The target is an acyl carrier protein from Spirosoma: MQTVYTHLRYFLTRTFTLKSADIAPGEQLQRDLGLNEWEFLEVVVYLETLFGLTLPDDTLVPVLTVEQLCSLIVSHKPGGIVPLPLMNSRVAA

The starting binder is a nanobody, numbered sequentially along its chain: QVQLVESGGGSVQAGGSLRLSCVASGDTSGVYVLGWFRQAPGKEREGVAALFITRGITYYADSVKGRFTVSLDNAKNTVYLQMNSLKPEDTALYYCAALDFLLGGGGPTGSWDYWGQGTQVTVSA

Co-folded model of the target and the binder:
């Protein structure tokens, strides 16, 4: 929970210029933090990529709060970062 | 570093179609979202479409929903924007953009990690 919450706050402050103090566990991502559907999907996909998981589509409701999203990630965590399908590299390192 | 190069822009009459292409090169292994943005003269740049690669999900701005389709040919590292039923209000400079998992960009009005130089689309009445 705390690790997911830390990453979520970091992403929200970095990406959407939200103040860390405004990101409380009970705040709804869309209604209270002001994320539109595009921004909401970015948050979800970022956490899924970071933790190597995919949340069920029916859990991604518009009323989701900060702590509810963190709880979903924790409950679906597969025990580490797992490679997900990303864009293929066209250039050798 | 990722390089994005758009092509396929041009002039078309209202009701017509265009397909934009964006070829990605460099170290694309961290790219997890691809997007198309546009900027009309005198307006702020806006997100048009996004492909969230890890979920295979696409998002479209309301103004283009049902008319535009984003897709990825991962073998060619090329993202497409198929634009149908074009309207004069679709006239804009169109940009391809990408988010890298390890970098800090994002948002439909925010700064993304990588950008192309843009390709002009002009729709006449």
């Amino acid at each position: 929970m705390q690790t997911v919450y830390t990453h979520l706050r970091y992403f929200l402050t970095r990406t959407f210029t939200l103040k860390s103090a405004d990101i409380a566990p009970g705040e709804q991502l869309q209604r209270d933090l002001g994320l539109n559907e595009w921004e909401f999907l970015e948050v979800v996909v970022y956490l899924e990529t970071l933790f190597g998981l995919t949340l069920p589509d029916d859990t991604l409701v518009p009323v989701l709060t900060v702590e509810q999203l963190c709880s979903l990630i924790v409950s679906h965590k597969p025990g580490g970062i797992v490679p997900l399908p990303l864009m293929n590299s066209r250039v050798a390192a | 570093q990722v390089q994005l190069v758009e092509s396929g822009g041009g002039s078309v009459q209202a009701g017509g179609s265009l397909r934009l292409s964006c070829v990605a090169s460099g170290d694309t292994s961290g790219v997890y979202v691809l997007g198309w943005f546009r900027q009309a003269p005198g307006k702020e740049r806006e997100g048009v479409a996004a492909l969230f690669i890890t979920r295979g999900i696409t998002y479209y701005a309301d103004s283009v929903k049902g008319r535009f389709t984003v897709s990825l040919d991962n073998a060619k590292n090329t993202v497409y924007l198929q634009m149908n039923s074009l309207k004069p209000e679709d006239t804009a400079l169109y940009y391809c953009a990408a988010l890298d998992f390890l970098l800090g960009g994002g948002g439909p009005t925010g700064s993304w990690d990588y950008w192309g130089q843009g390709t002009q689309v002009t729709v006449s009445a």

Every structure here, and every gain, loss or tie in binding, is a computational estimate rather than a measurement.

With binder arginine 55 to alanine in CDR2, is the nanobody predicted to bind more or less avidly than the starting design? Less avidly. The edit removes a long, positively charged side chain, but neither version settles into a reliable pose, so no particular contact can be blamed. The start remains the best design so far.

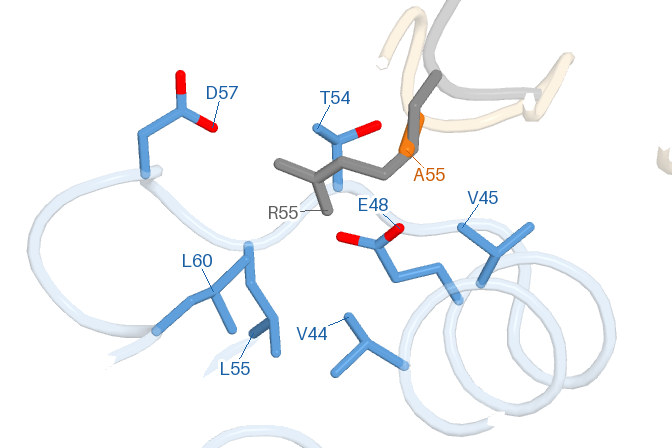
Arginine 55 to alanine, with the old side chain in gray, the new one in orange, and target residues including Val45, Glu48 and Asp57 in blue. Each close-up shows one of several predicted models, with close polar atoms joined by dashes; a bond that most other predictions lack is treated as absent in the text.

If the binder carried alanine 50 to glycine, also in CDR2, would its predicted binding get stronger? No, it would stay about the same. Removing the methyl group leaves the pose just as uncertain, and Ala50 stays.

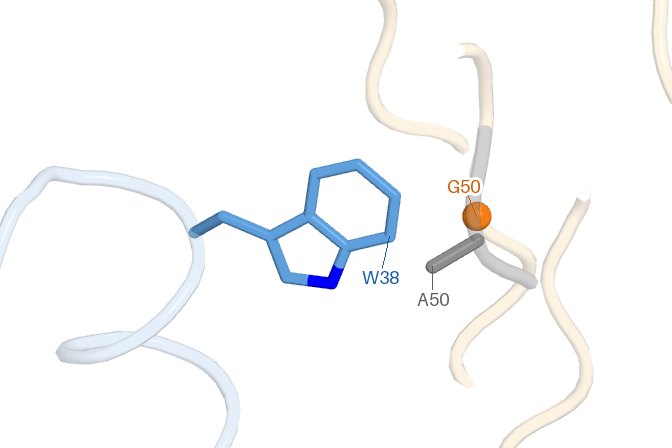
Alanine 50 to glycine, shown with target Trp38.

What is the predicted effect of glycine 26 to serine in CDR1, phenylalanine 52 to glycine in CDR2 and glycine 107 to tyrosine in CDR3? Unfavourable: binding suffers. One loop loses an aromatic ring and the others lose flexible glycines, but without a trustworthy pose the cause is unknown. All three edits are dropped.

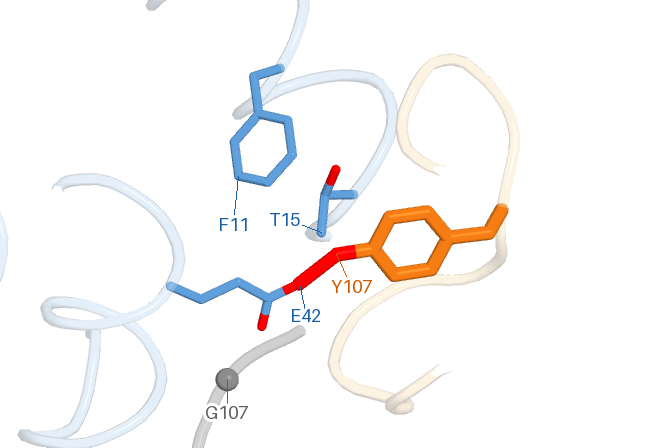
Glycine 107 to tyrosine with target Phe11, Thr15 and Glu42, the old binder overlaid on the new pose.

Does threonine 54 to serine in CDR2, with tryptophan 112 to tyrosine in CDR3, give more or less avid binding in the model? More avid, and a credible pose now appears. Binder Tyr112 rests against target Glu42 and hydrogen-bonds to both it and Trp38, while binder Ser54 only grazes target Val45, Thr49 and Pro85. Tyrosine suits such a spot because it offers a flat ring tipped with a hydroxyl that can donate and accept hydrogen bonds. The round cannot divide the credit, and both edits are carried forward.

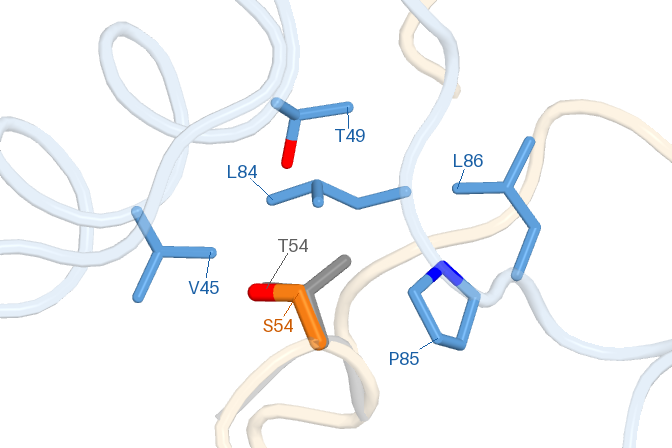
Threonine 54 to serine, shown with target Val45, Thr49 and Pro85.

Would phenylalanine 101 to leucine in CDR3 be expected to strengthen binding? Yes, it would. The binder's phenylalanine lies against target Thr49 and Leu50, and leucine keeps that contact while also reaching Tyr46. A smaller, branched hydrophobic side chain probably fits this patch of helix more closely than a rigid ring. Elsewhere, binder Tyr32 meets target Thr49, binder Thr109 meets target Arg14, and the backbone of binder Gly104 hydrogen-bonds to target Tyr10. Leu101 joins the best design so far.

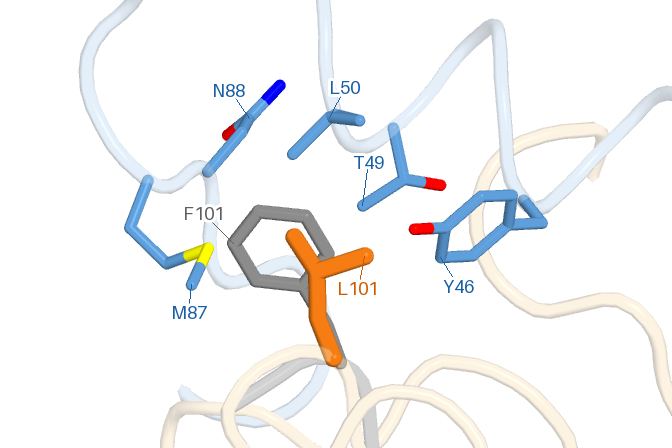
Phenylalanine 101 to leucine, shown with target Tyr46, Thr49 and Leu50.

How would you characterise the predicted effect of arginine 55 to glutamine together with tyrosine 112 to arginine? Strongly unfavourable: the complex no longer has a dependable pose. Before the edits, binder Arg55 lies across target Val45, forms salt bridges with Glu48 and Asp57, and hydrogen-bonds to the backbone of Leu55. Neutral glutamine cannot make salt bridges, and arginine at 112 lacks the ring and hydroxyl that engage target Trp38 and Glu42. Either loss could be responsible, and neither edit is kept.

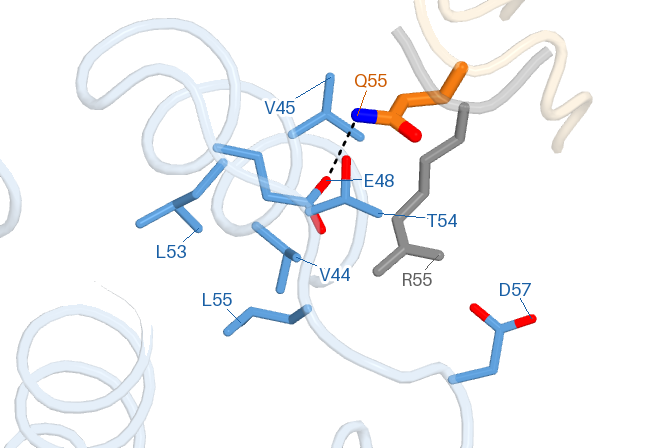
Arginine 55 to glutamine, shown with target Val45, Glu48, Leu55 and Asp57.

Is a binder with isoleucine 57 to serine in CDR2, plus leucine 99 to arginine and leucine 103 to arginine in CDR3, predicted to bind more or less avidly? Far more avidly. Binder Leu99 merely sits against target Glu42, whereas Arg99 keeps that contact and adds a salt bridge, giving the acid a partner of opposite charge. Binder Ile57 only brushes target Leu41, and Leu103 only brushes Tyr10 and Arg14; their replacements make no lasting contact. Binder Ser54 also gains a hydrogen bond to target Glu48. The salt bridge is a plausible contributor, though the edits arrive together, and all three are carried forward.

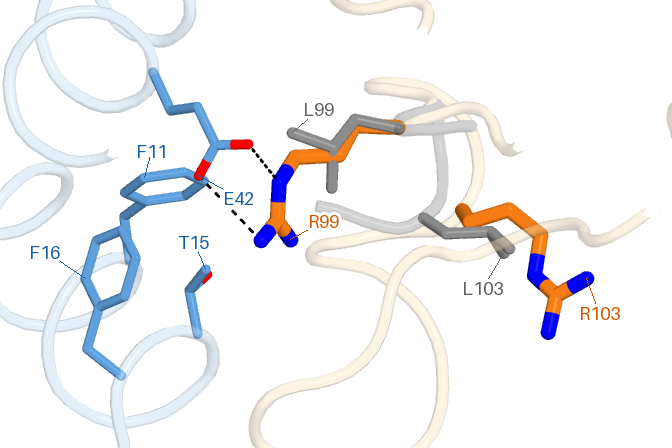
Leucine 99 to arginine and leucine 103 to arginine, shown with target Phe11, Thr15, Phe16 and Glu42.

If the binder carried leucine 51 to phenylalanine in CDR2, would its modelled binding get stronger? Yes, and the contacts do not explain why. Neither side chain touches the target consistently, and binder Gly104 even loses its backbone hydrogen bond to target Tyr10. The larger ring might support the loop from within, but that is conjecture. Phe51 enters the best design so far.

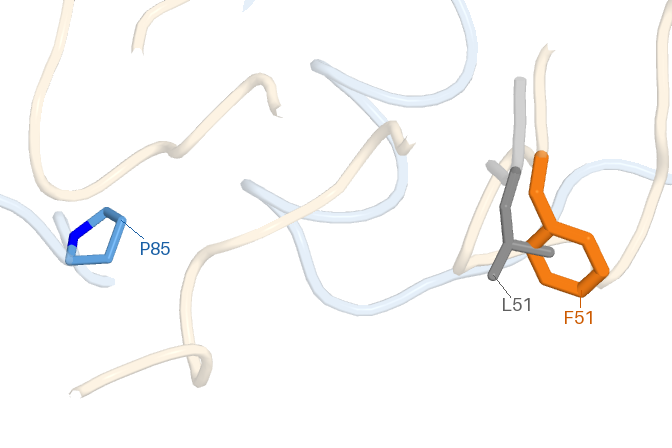
Leucine 51 to phenylalanine, shown with target Pro85.

What do valine 33 to arginine in CDR1 and arginine 99 to histidine do to predicted binding? It suffers badly, and the pose becomes unreliable. Binder Val33 only skims target Glu42 and Val45, and a long arginine may find too little room there. Histidine at 99 is shorter than arginine and mostly uncharged at neutral pH, making it a poor substitute in the salt bridge with target Glu42. The two effects cannot be separated, and both edits are discarded.

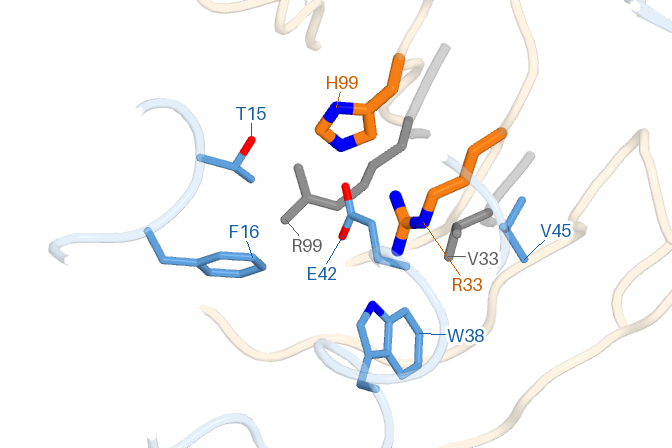
Arginine 99 to histidine and valine 33 to arginine, shown with target Trp38, Glu42 and Val45.

With tyrosine 32 to tryptophan in CDR1, tyrosine 59 to glycine in CDR2 and glycine 110 to arginine in CDR3, should we expect more or less avid binding? Much less avid. Binder Trp32 keeps the tyrosine's contacts with target Phe11, Val45, Tyr46 and Thr49 and adds Glu42. However, binder Tyr59 covers target Glu37, Trp38 and Leu41, and glycine leaves only a faint touch on Trp38. Binder Gly110 hydrogen-bonds, backbone to backbone, with target Arg14 and Thr15, while Arg110 holds no contact, perhaps because its bulk prevents so close an approach. Binder Ser54 also loses its backbone bond to target Thr54, and binder Arg99 its close packing with target Glu42. None of the edits survives.

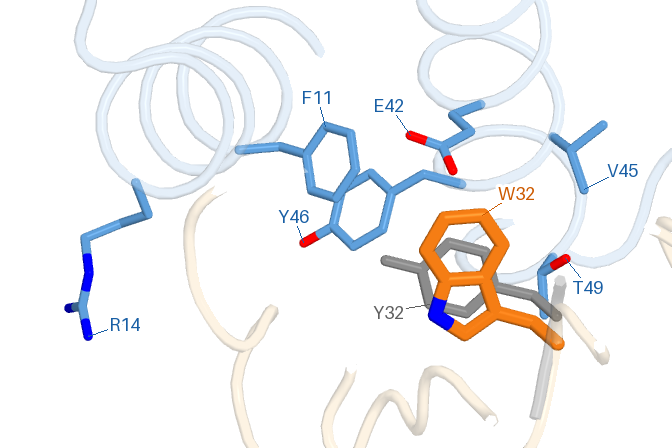
Tyrosine 32 to tryptophan, shown with target Phe11, Glu42, Val45, Tyr46 and Thr49.

Would tyrosine 32 to proline, with leucine 101 to valine, make predicted binding stronger? No, it would weaken sharply. Binder Pro32 keeps target Val45 and Thr49 but loses Phe11 and Tyr46, and Val101 falls short of target Leu50. Binder Tyr59 also slips off target Leu41. New contacts, including binder Phe52 with target Trp38 and binder Arg99 with target Phe11, do not compensate. Shrinking both side chains probably leaves this hydrophobic surface poorly covered, and the pair is set aside.

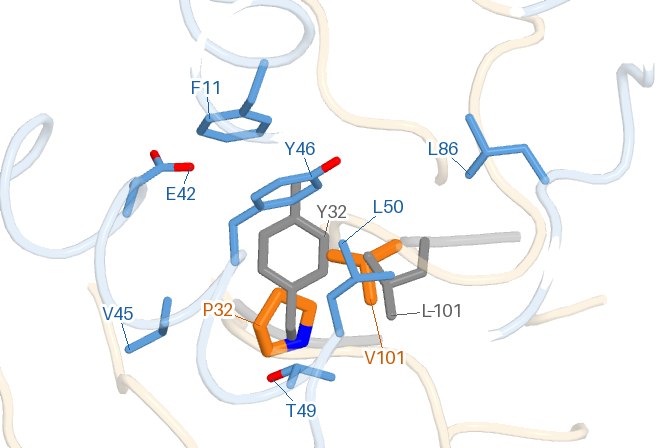
Tyrosine 32 to proline and leucine 101 to valine, shown with target Phe11, Val45, Tyr46, Thr49 and Leu50.

What is the computed effect of serine 54 to glutamate, together with glycine 104 to asparagine and glycine 110 to alanine in CDR3? Strongly unfavourable, and the pose shifts. Binder Ser54 hydrogen-bonds to target Glu48 and, through the backbone, to Thr54. Glutamate loses those bonds and brings a negative charge near Glu48, which probably repels it. Binder Ala110 keeps the backbone bond to target Arg14 but loses Thr15, while position 104 has no stable contact either way. Binder Pro108 picks up target Tyr10, Phe11 and Arg14 as binder Tyr32 leaves Phe11. The best design so far stands.

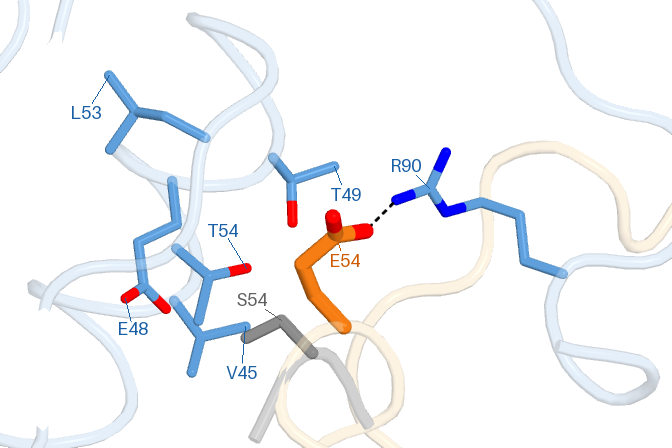
Serine 54 to glutamate, shown with target Val45, Glu48, Thr49 and Thr54.

Is the arginine 99 to serine variant predicted to bind more or less avidly? Less avidly. Serine is too short to lie against target Glu42 and has no charge for the salt bridge, so the position loses its hold on the target. Because this edit comes alone, it is direct evidence that binder Arg99 contributes in the model. The arginine stays.

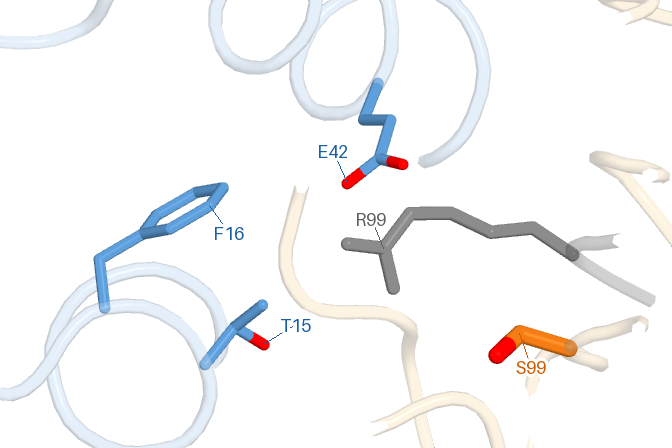
Arginine 99 to serine, shown with target Thr15, Phe16 and Glu42.

If the binder carried valine 33 to methionine, arginine 55 to glutamine and, in CDR3, leucine 102 to methionine, would its predicted binding get stronger? No, it would weaken instead. Binder Met33 settles against target Trp38 and Glu42, and position 102 remains out of regular contact. Binder Gln55 keeps target Val45 and hydrogen-bonds to Glu48 and Thr49, but the salt bridges and the bond to the Leu55 backbone are gone. Binder Ser54 loses its hydrogen bonds and Tyr32 leaves target Phe11, while new contacts form with target Leu84 and Met87. The lost charge at 55 is a likely but unproven cause, and the edits are dropped.

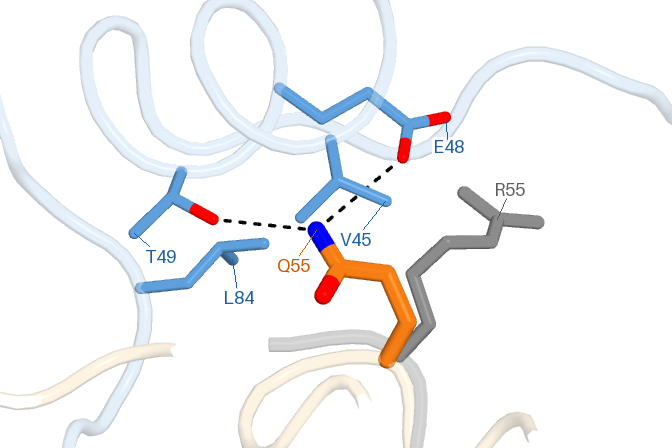
Arginine 55 to glutamine with target Val45, Glu48 and Thr49, the old binder overlaid on the new pose.

How does predicted binding respond to alanine 50 to proline, arginine 99 to methionine and tyrosine 112 to aspartate? It suffers greatly, and the binder moves on the target. Binder Pro50 touches target Trp38 as alanine does, and binder Ser54 gains packing against target Glu48. But Met99 hardly reaches target Glu42, and Asp112 keeps none of the tyrosine's contacts. Removing a positive charge and adding a negative one near the same glutamate probably makes this region a poor electrostatic match. None of these edits is kept.

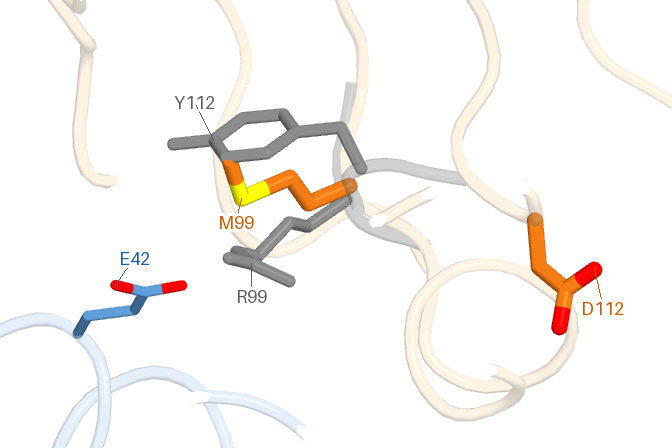
Arginine 99 to methionine and tyrosine 112 to aspartate with target Glu42, the old binder overlaid on the new pose.

Does glycine 105 to leucine in CDR3 make modelled binding more or less avid? It is about equally avid. The binder's glycine grazes target Arg14, and leucine grazes both Arg14 and Tyr10. The position seems to lie at the rim of the interface, where extra hydrophobic bulk buries little surface. Gly105 remains.

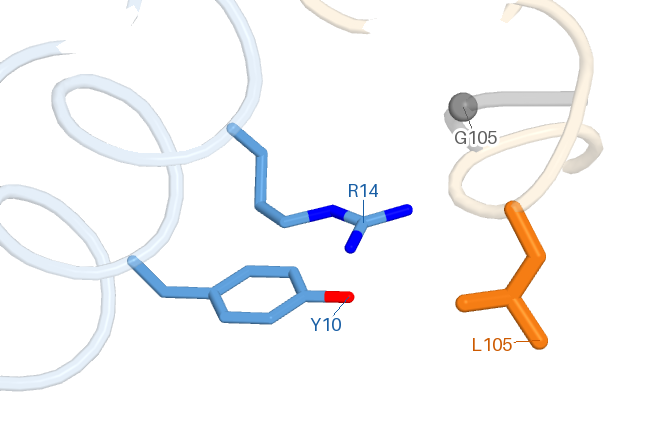
Glycine 105 to leucine, shown with target Tyr10 and Arg14.

Would phenylalanine 52 to tyrosine be expected to strengthen binding? No, it would weaken it. The binder's ring still lies against target Leu41, Glu42 and Val45, and the new hydroxyl hydrogen-bonds to Trp38 and Glu42. Yet binder Tyr32 loses target Phe11, and binder Ser54 loses its bonds to target Glu48 and Thr54, while binder Ala24 and Thr28 pick up target Met87. Accommodating the hydroxyl seems to cost more elsewhere than it earns locally, so Phe52 stays.

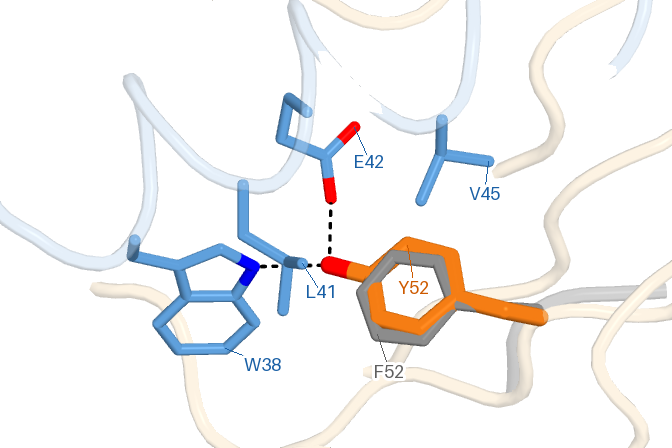
Phenylalanine 52 to tyrosine with target Trp38, Leu41, Glu42 and Val45, the old binder overlaid on the new pose.

The best design overall carries Phe51, Ser54, Ser57, Arg99, Leu101, Arg103 and Tyr112. It has a confidently modelled interface and is predicted to bind far better than the start.

Its sequence is: QVQLVESGGGSVQAGGSLRLSCVASGDTSGVYVLGWFRQAPGKEREGVAAFFISRGSTYYADSVKGRFTVSLDNAKNTVYLQMNSLKPEDTALYYCAARDLLRGGGGPTGSYDYWGQGTQVTVSA

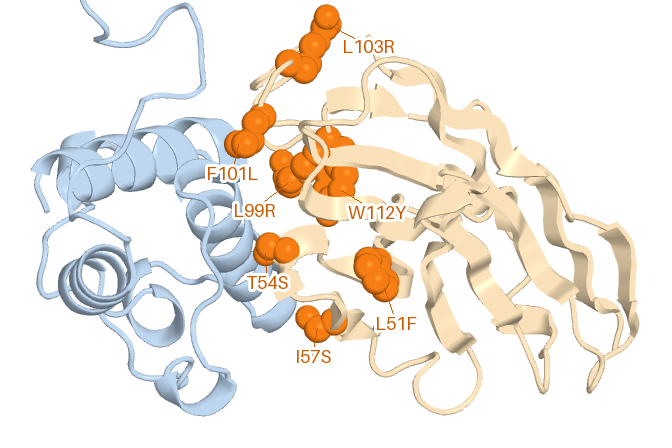
The final complex, with the target in pale blue, the binder in pale orange and the side chains that differ from the start as orange spheres.

So what does this target want from a binder? The predictions favor positive charge facing its acidic residues: binder Arg55 for target Glu48 and Asp57, and binder Arg99 for target Glu42. Hydroxyls complete these sites, with binder Ser54 bonding to Glu48 and binder Tyr112 to Glu42 and Trp38.

Along the helix from target Glu37 to Leu50, they favor well-fitted hydrophobic cover. Binder Tyr32 spans target Val45, Tyr46, Thr49 and nearby Phe11. Binder Phe52 covers Leu41, Glu42 and Val45, while binder Tyr59, Ala50 and framework Phe37 gather around Trp38. At binder position 101, leucine is preferred to phenylalanine. Binder Thr109 rests against target Arg14 and Thr17, and glycine at 110 appears to let the backbone bond to Arg14 and Thr15. Phenylalanine is also favored at binder position 51, although it has no sustained contact with the target.

The predictions argue against removing either salt-bridging arginine or adding a hydroxyl to Phe52. On the weaker evidence of combined edits, they also discourage acids at binder positions 54 and 112, smaller side chains at 32, 59 and 101, and any side chain at 110.